# Side-chain swaps in a minibinder against a cupin type-2 domain-containing protein

Target, a bacterial cupin type-2 domain-containing protein: MSNQRIFDMELVKVESLEKAVKTPFYQTDSTGGSVWVIKPGQTLPKHYHHNSDDIWVILQGTGVFYPTPDTEVPFTKGQVIVSKKGECHGAKNTGTEDIVFVSIVAPVPSDYDPVTTN

Starting binder: GLNFETDGIGLAVIFIKGDEVSLTVKFISENNSAKIYKVDLKLEELINSNYEIIIDEIYELDDTIYISAFIKKK

This is the structural model for those sequences.
Amino acid sequence: MSNQRIFDMELVKVESLEKAVKTPFYQTDSTGGSVWVIKPGQTLPKHYHHNSDDIWVILQGTGVFYPTPDTEVPFTKGQVIVSKKGECHGAKNTGTEDIVFVSIVAPVPSDYDPVTTN
Amino acid sequence: GLNFETDGIGLAVIFIKGDEVSLTVKFISENNSAKIYKVDLKLEELINSNYEIIIDEIYELDDTIYISAFIKKK
């Protein structure tokens, strides 16, 4: 693992014109950190982590958070969103600037269980 | 083959569609600068490379597999 302890999100982040992107920047025995970039109109798909909490620290942008498969709550920079084990979470960028947030998952490794929509 | 010409651990974002791979790798120095590589390659080339992929998260949406990972030379 890298000895780096200080991370600049502008250097870490990766974006895509097609899809929301997650870029990891650290992992310990117990937690892992990543940065998400969600461009206007993009969606971070609704999903669950059954084995892990997922904590989002919103650094930039505005959008809607999906606390359940069927509901949404607005969010903006400066907020922290906590999704405990088994809780639905996802986001859509409804604003005009990129959404950028740090995601801390604990414990690692995490699982991924998508919300199916029919 | 893959050769990023830098040491250490890279931060990787990997999109896989069929056997086509889009790989973005950033190597971040202690001076807060980044060396960025964007490579399109075949899946077999990635698997057979001199690099170890340490998966952070993997999921599929539509016909594309998304992997967030760390990458380092074996």
């Amino acid at each position: 693992m890298s000895n780096q302890r200080i991370f600049d999100m502008e250097l870490v982040k990766v974006e895509s014109l097609e899809k929301a992107v997650k870029t990891p920047f650290y992992q310990t025995d117990s937690t892992g950190g990543s940065v998400w970039v969600i461009k206007p109109g993009q969606t971070l798909p609704k999903h669950y982590h059954h084995n892990s909490d997922d904590i989002w620290v919103i650094l930039q942008g505005t959008g809607v958070f999906y606390p359940t498969p069927d509901t949404e709550v607005p969010f903006t920079k400066g907020q922290v969103i906590v999704s405990k084990k088994g809780e639905c979470h996802g986001a859509k960028n409804t604003g005009t600037e990129d959404i950028v947030f740090v995601s801390i998952v604990a414990p690692v490794p995490s699982d991924y269980d998508p919300v199916t929509t029919n | 083959g893959l050769n990023f010409e830098t040491d250490g651990i890279g931060l990787a974002v990997i999109f896989i569609k069929g056997d086509e791979v889009s790989l973005t790798v950033k190597f971040i120095s202690e001076n807060n600068s980044a060396k960025i590589y964007k490579v399109d390659l075949k899946l077999e080339e990635l698997i057979n490379s001199n690099y170890e992929i340490i998966i952070d998260e993997i999921y599929e949406l539509d016909d594309t597999i998304y992997i967030s990972a760390f990458i380092k030379k074996k």

All structures and binding effects here were predicted by computation, and none was measured.

## S68D

Binder S68, on strand 5, lay against target K22 and P24. With aspartate there, the variant showed greatly reduced predicted binding and could not be placed reliably on the target. The site may have had little room for anything larger than serine. The starting design remained the reference.

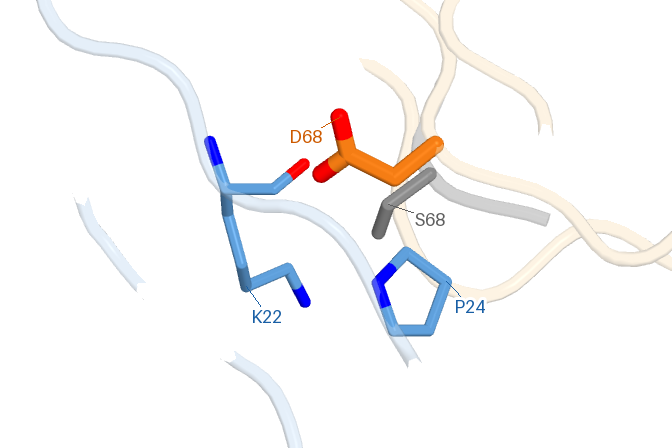
S68D beside target K22 and P24, with the old side chain gray, the new one orange and target residues blue. In every panel, a dashed line is a polar contact in that particular model; the text goes by what most predictions agree on, which may be fewer bonds.

## F15V+K26R

Binder F15, on strand 1, touched target S16, while K26, on strand 2, touched target V14 and hydrogen-bonded to the target backbone at L11 and K13. The variant was predicted to bind less strongly and was dropped. No dependable complex emerged, and the pair alone could not show which swap was responsible.

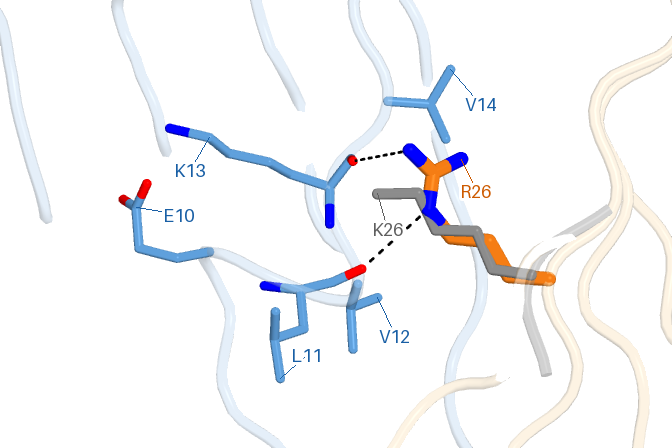
K26R with target residues E10 through V14.

## L61D

Binder L61, on strand 4, only grazed target P45. The L61D variant gained predicted affinity and became the reference. Aspartate formed a salt bridge with target K19, probably making better use of a position where leucine had contributed little.

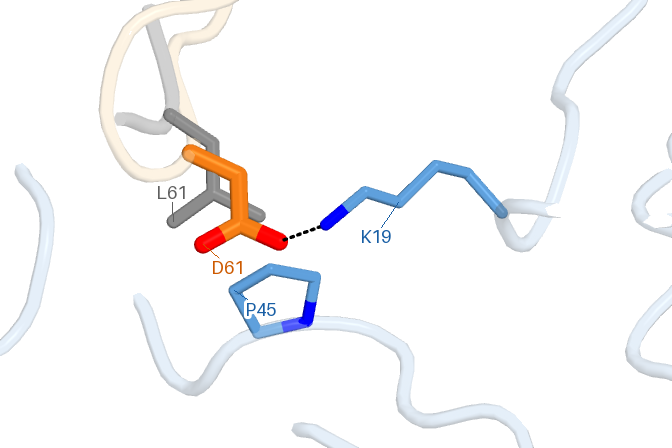
L61D near target K19 and P45.

## Y66Q

Binder Y66, on strand 5, rested against target K19. Once Y66Q was made, the binder was expected to grip more tightly than the reference, and the swap was kept. Glutamine hydrogen-bonded to the target backbone at A20 and K22, and binder F15 picked up contact with target K19. A flexible amide apparently suited this accessible backbone better than a ring.

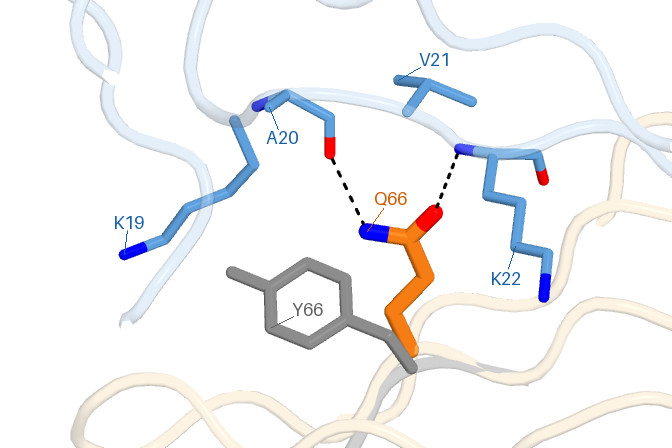
Y66Q alongside target K19, A20, V21 and K22.

## F70I

Binder F70, on strand 5, covered target P24, F25, Y26 and Q27. Introduced into the reference, F70I produced a large loss in computed binding and was discarded. Isoleucine reached only P24 and Y26, suggesting that a short, branched side chain could not replace the broad ring. Binder F15 also lost target V21, and a salt bridge to target K19 shifted from binder D62 to D63.

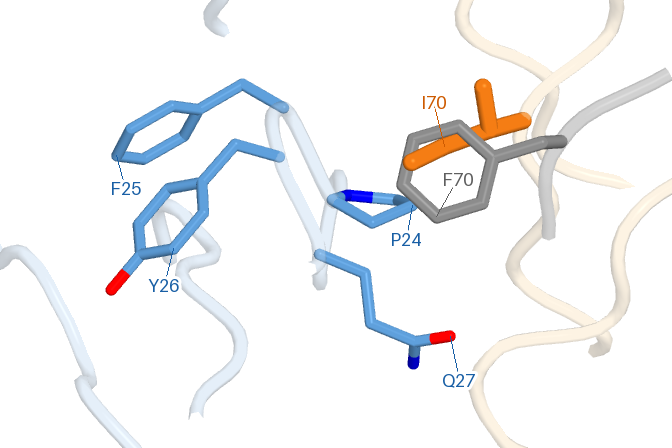
F70I with target P24, F25, Y26 and Q27.

## I36E

Binder I36, on strand 3, had no lasting contact with the target. The I36E variant showed essentially unchanged predicted binding and was not carried forward. Glutamate found no steady partner either, which likely explained why the added charge mattered so little.

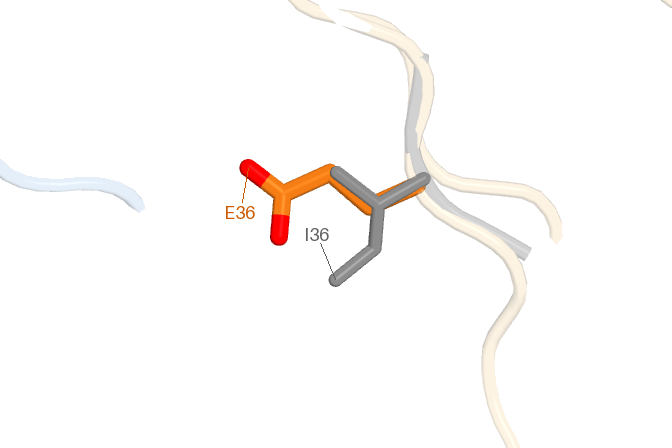
I36E, with no target residue near enough to draw.

## S29L+D61L

Binder S29, on strand 2, brushed target Q4, while D61 touched target P45 and formed the salt bridge to K19. This variant was modelled as binding less strongly, so the reference stood. L29 made no stable contact, L61 retained only P45, and binder N32 lost target L11. Removing the salt bridge was the likely cost, consistent with L61D, although S29L could have contributed.

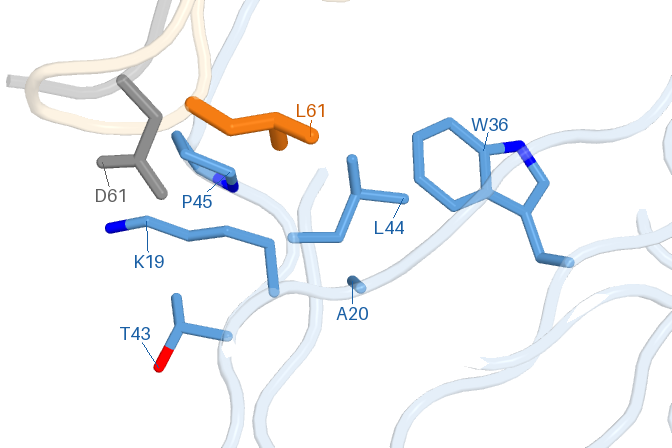
D61L amid target residues including K19, W36 and P45.

## Q66F

Binder Q66 hydrogen-bonded to the target backbone at A20 and K22. The Q66F variant lost predicted affinity and was set aside. Phenylalanine leaned on target K19, as tyrosine had, and its inability to make those hydrogen bonds probably explained the loss. Elsewhere, binder L11 traded target F25 for T23, while binder I9 and F15 lost target M1 and K19, respectively.

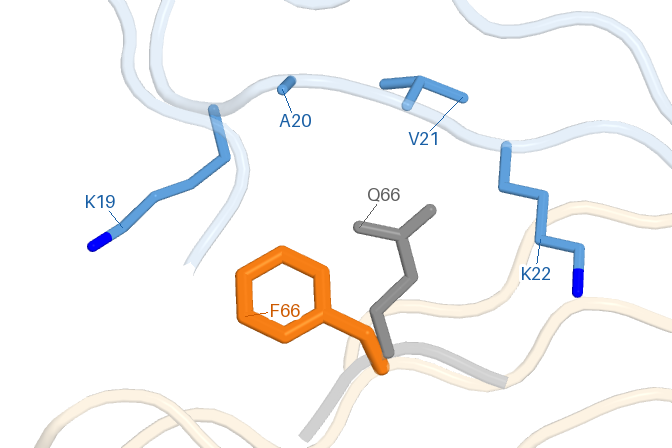
Q66F beside target residues K19 through K22.

## E57D

Binder E57, on strand 4, formed a salt bridge with target K22 and touched target Y112. With E57D made, the binder was expected to hold about as tightly as the reference, which stayed in place. Aspartate kept the bridge but lay against K22 instead of Y112. New hydrogen bonds joined binder D56 to target S34 and the binder's E60 backbone to target Y112. Either acid seemed long enough to pair with the lysine.

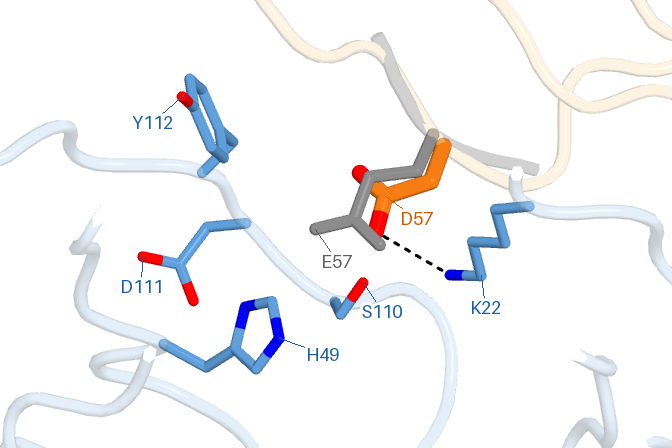
E57D with target K22, H49, S110, D111 and Y112.

## S68E

Binder S68 still sat against target K22 and P24. Putting glutamate there produced a large loss in predicted binding, so serine stayed. No trustworthy binding arrangement was found. The nearby lysine might have offered a charge partner, but apparently not enough to offset the extra bulk.

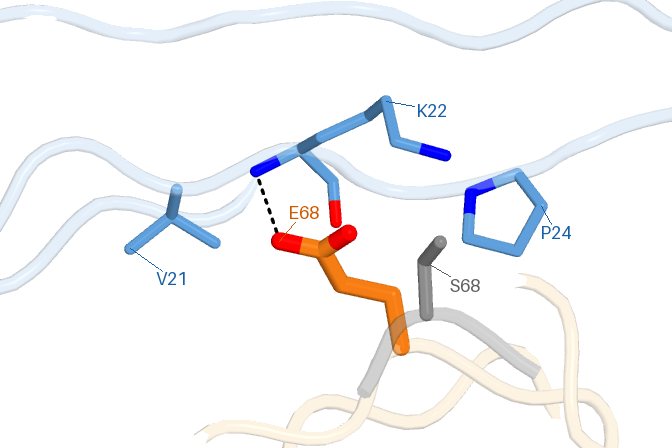
S68E near target V21, K22 and P24.

## V13R

Binder V13, on strand 1, nestled among target V14, V21 and T23. The V13R variant showed sharply reduced binding in the prediction and was dropped. Its position on the target was uncertain, plausibly because a long, charged side chain could not fit this compact, largely nonpolar patch.

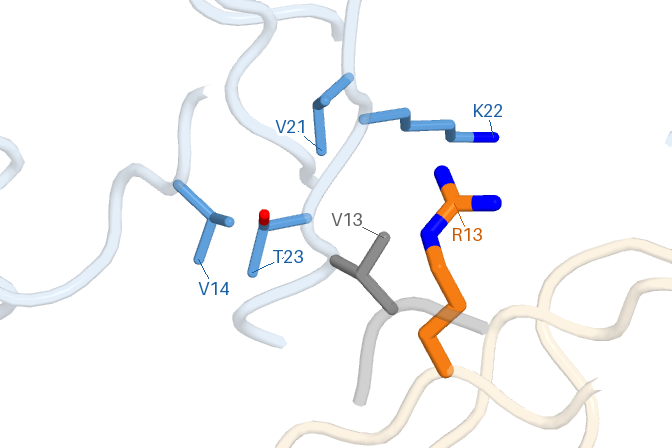
V13R among target V14, V21, K22 and T23.

## S68N

Here asparagine replaced binder S68, next to target K22 and P24. The variant was predicted to bind far less strongly and was not kept. It yielded no reliable complex. Since a neutral amide fared as both acids had, crowding seemed a better common explanation than negative charge.

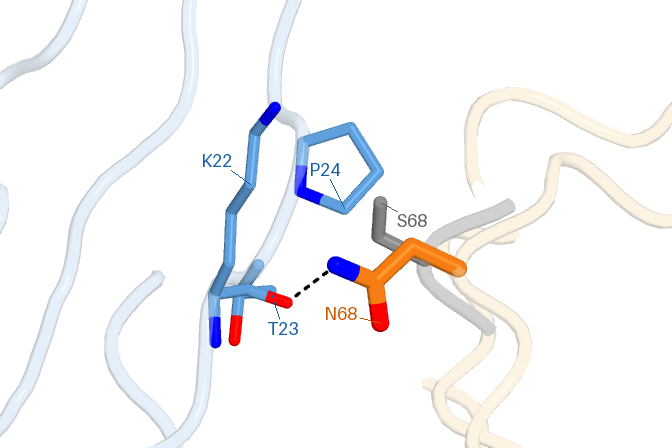
S68N next to target K22, T23 and P24.

## K26R

Binder K26, which touched target V14 and bonded to the target backbone at L11 and K13, was now swapped alone. The variant lost a great deal of predicted affinity, and lysine stayed. Arginine preserved those interactions and even added contact with target V12, so the contacts did not explain the loss.

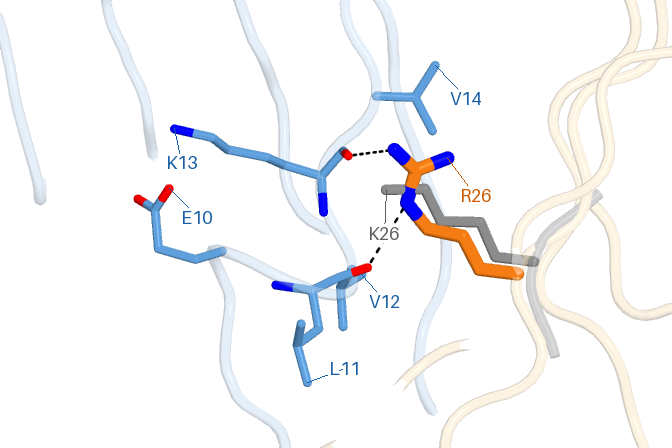
K26R alongside target E10, L11, V12, K13 and V14.

## I58M

Binder I58, on strand 4, made only glancing contact with target Y112. After I58M, the modelled grip was tighter than that of the reference, and the swap was carried forward. Methionine also just skimmed Y112, but neighboring binder Y59 gained contact with target P45. The benefit may have been indirect, through how the strand settled.

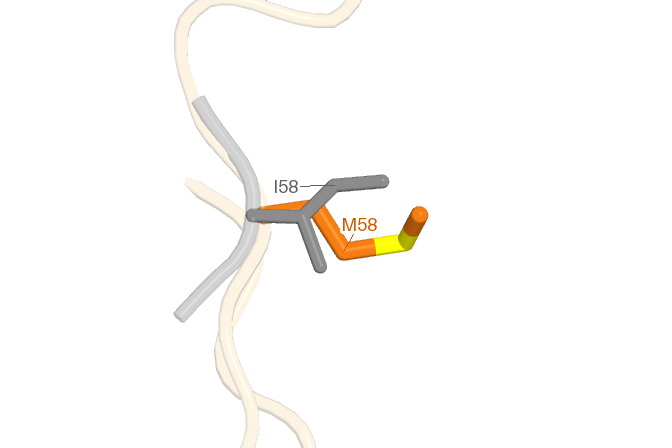
I58M, with no target residue within drawing distance.

## F70L

In this reference, binder F70 touched target M1 and the stretch from P24 to Q27. F70L produced a loss in computed binding and was discarded. Leucine kept P24, F25 and Y26 but missed M1 and Q27. Binder L11 moved from target F25 to T23, binder I9 gained target F7, and binder N32 lost both target L11 and its hydrogen bond to target D8. Like isoleucine, leucine seemed to lack the ring's reach.

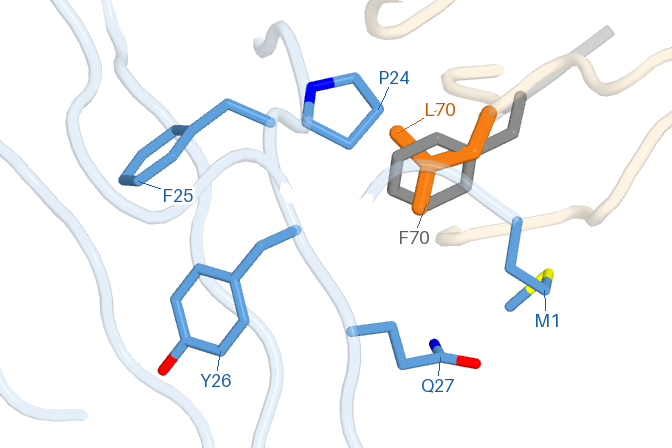
F70L with target M1 and P24 through Q27.

## Y59F+D63G

Binder Y59, on strand 4, contacted target W36, P45 and Y112, while loop residue D63 had no persistent target partner. The variant showed improved predicted binding and became the reference. F59 kept the same contacts, G63 made no steady ones, and binder D61 gained a backbone hydrogen bond to target K19. Shedding the hydroxyl may have suited these ring-rich surroundings, or glycine may have relaxed the loop, but neither swap was tested alone.

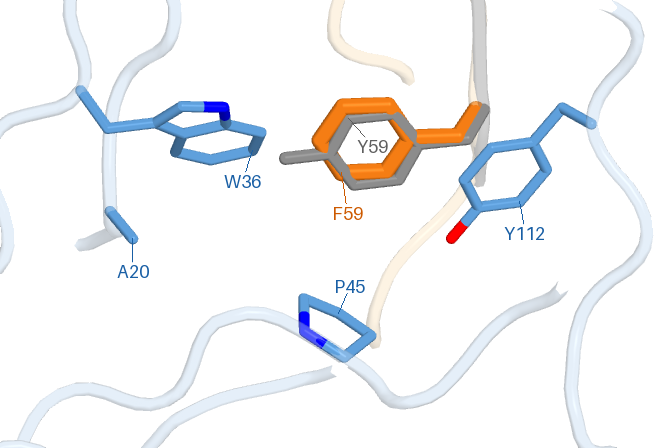
Y59F among target A20, W36, P45 and Y112.

## L11H+V13R

On binder strand 1, L11 touched target V12 and F25, and V13 touched target V14, V21 and T23. The variant was expected to bind much less strongly and was dropped. No convincing placement emerged, probably because polar side chains disrupted a hydrophobic surface. V13R had already caused a large predicted loss alone, so the effect of L11H remained unknown.

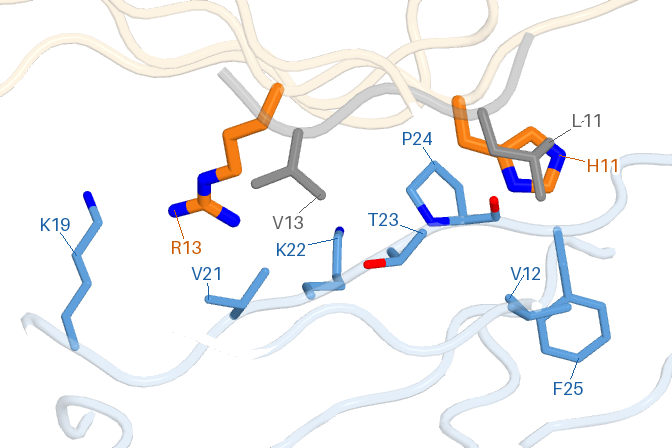
L11H+V13R with target V12, K19 and V21 through F25.

## L61D+Y66Q+I58M+Y59F+D63G

The best design carried these swaps and was predicted to bind far better than the start.

Final binder: GLNFETDGIGLAVIFIKGDEVSLTVKFISENNSAKIYKVDLKLEELINSNYEIIIDEMFEDDGTIQISAFIKKK

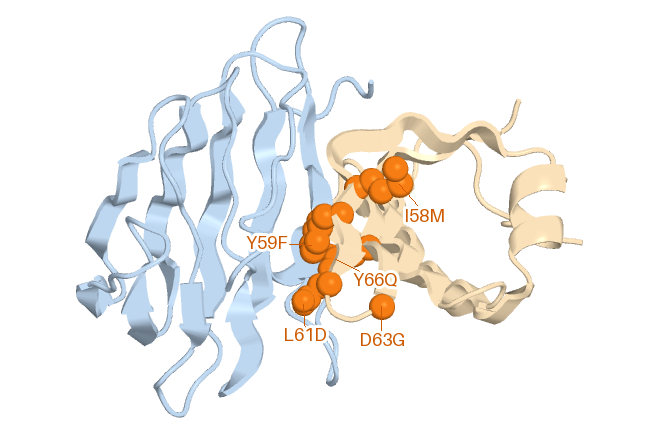
The whole final complex, with the target pale blue, the binder pale orange and side chains that differ from the start as orange spheres.

## What this target wanted from a binder

The predictions favored nonpolar side chains at binder positions 11 and 13, facing the target's valines and F25, and a phenylalanine at 70 spanning target P24 to Q27. An aromatic ring at binder 59 covered target W36, P45 and Y112. Methionine at 58 was also favored, as was F59 together with G63.

Among the binder's polar positions, they favored aspartate at 61 for target K19 and accepted either acid at 57, which joined D56 in pairing with target K22. Glutamine at 66 and lysine at 26 supplied hydrogen bonds to the target backbone.

The binder swaps they disfavored were larger polar residues in place of S68, arginine at 13 or 26, aromatic rings at 66, and leucine or isoleucine at 70.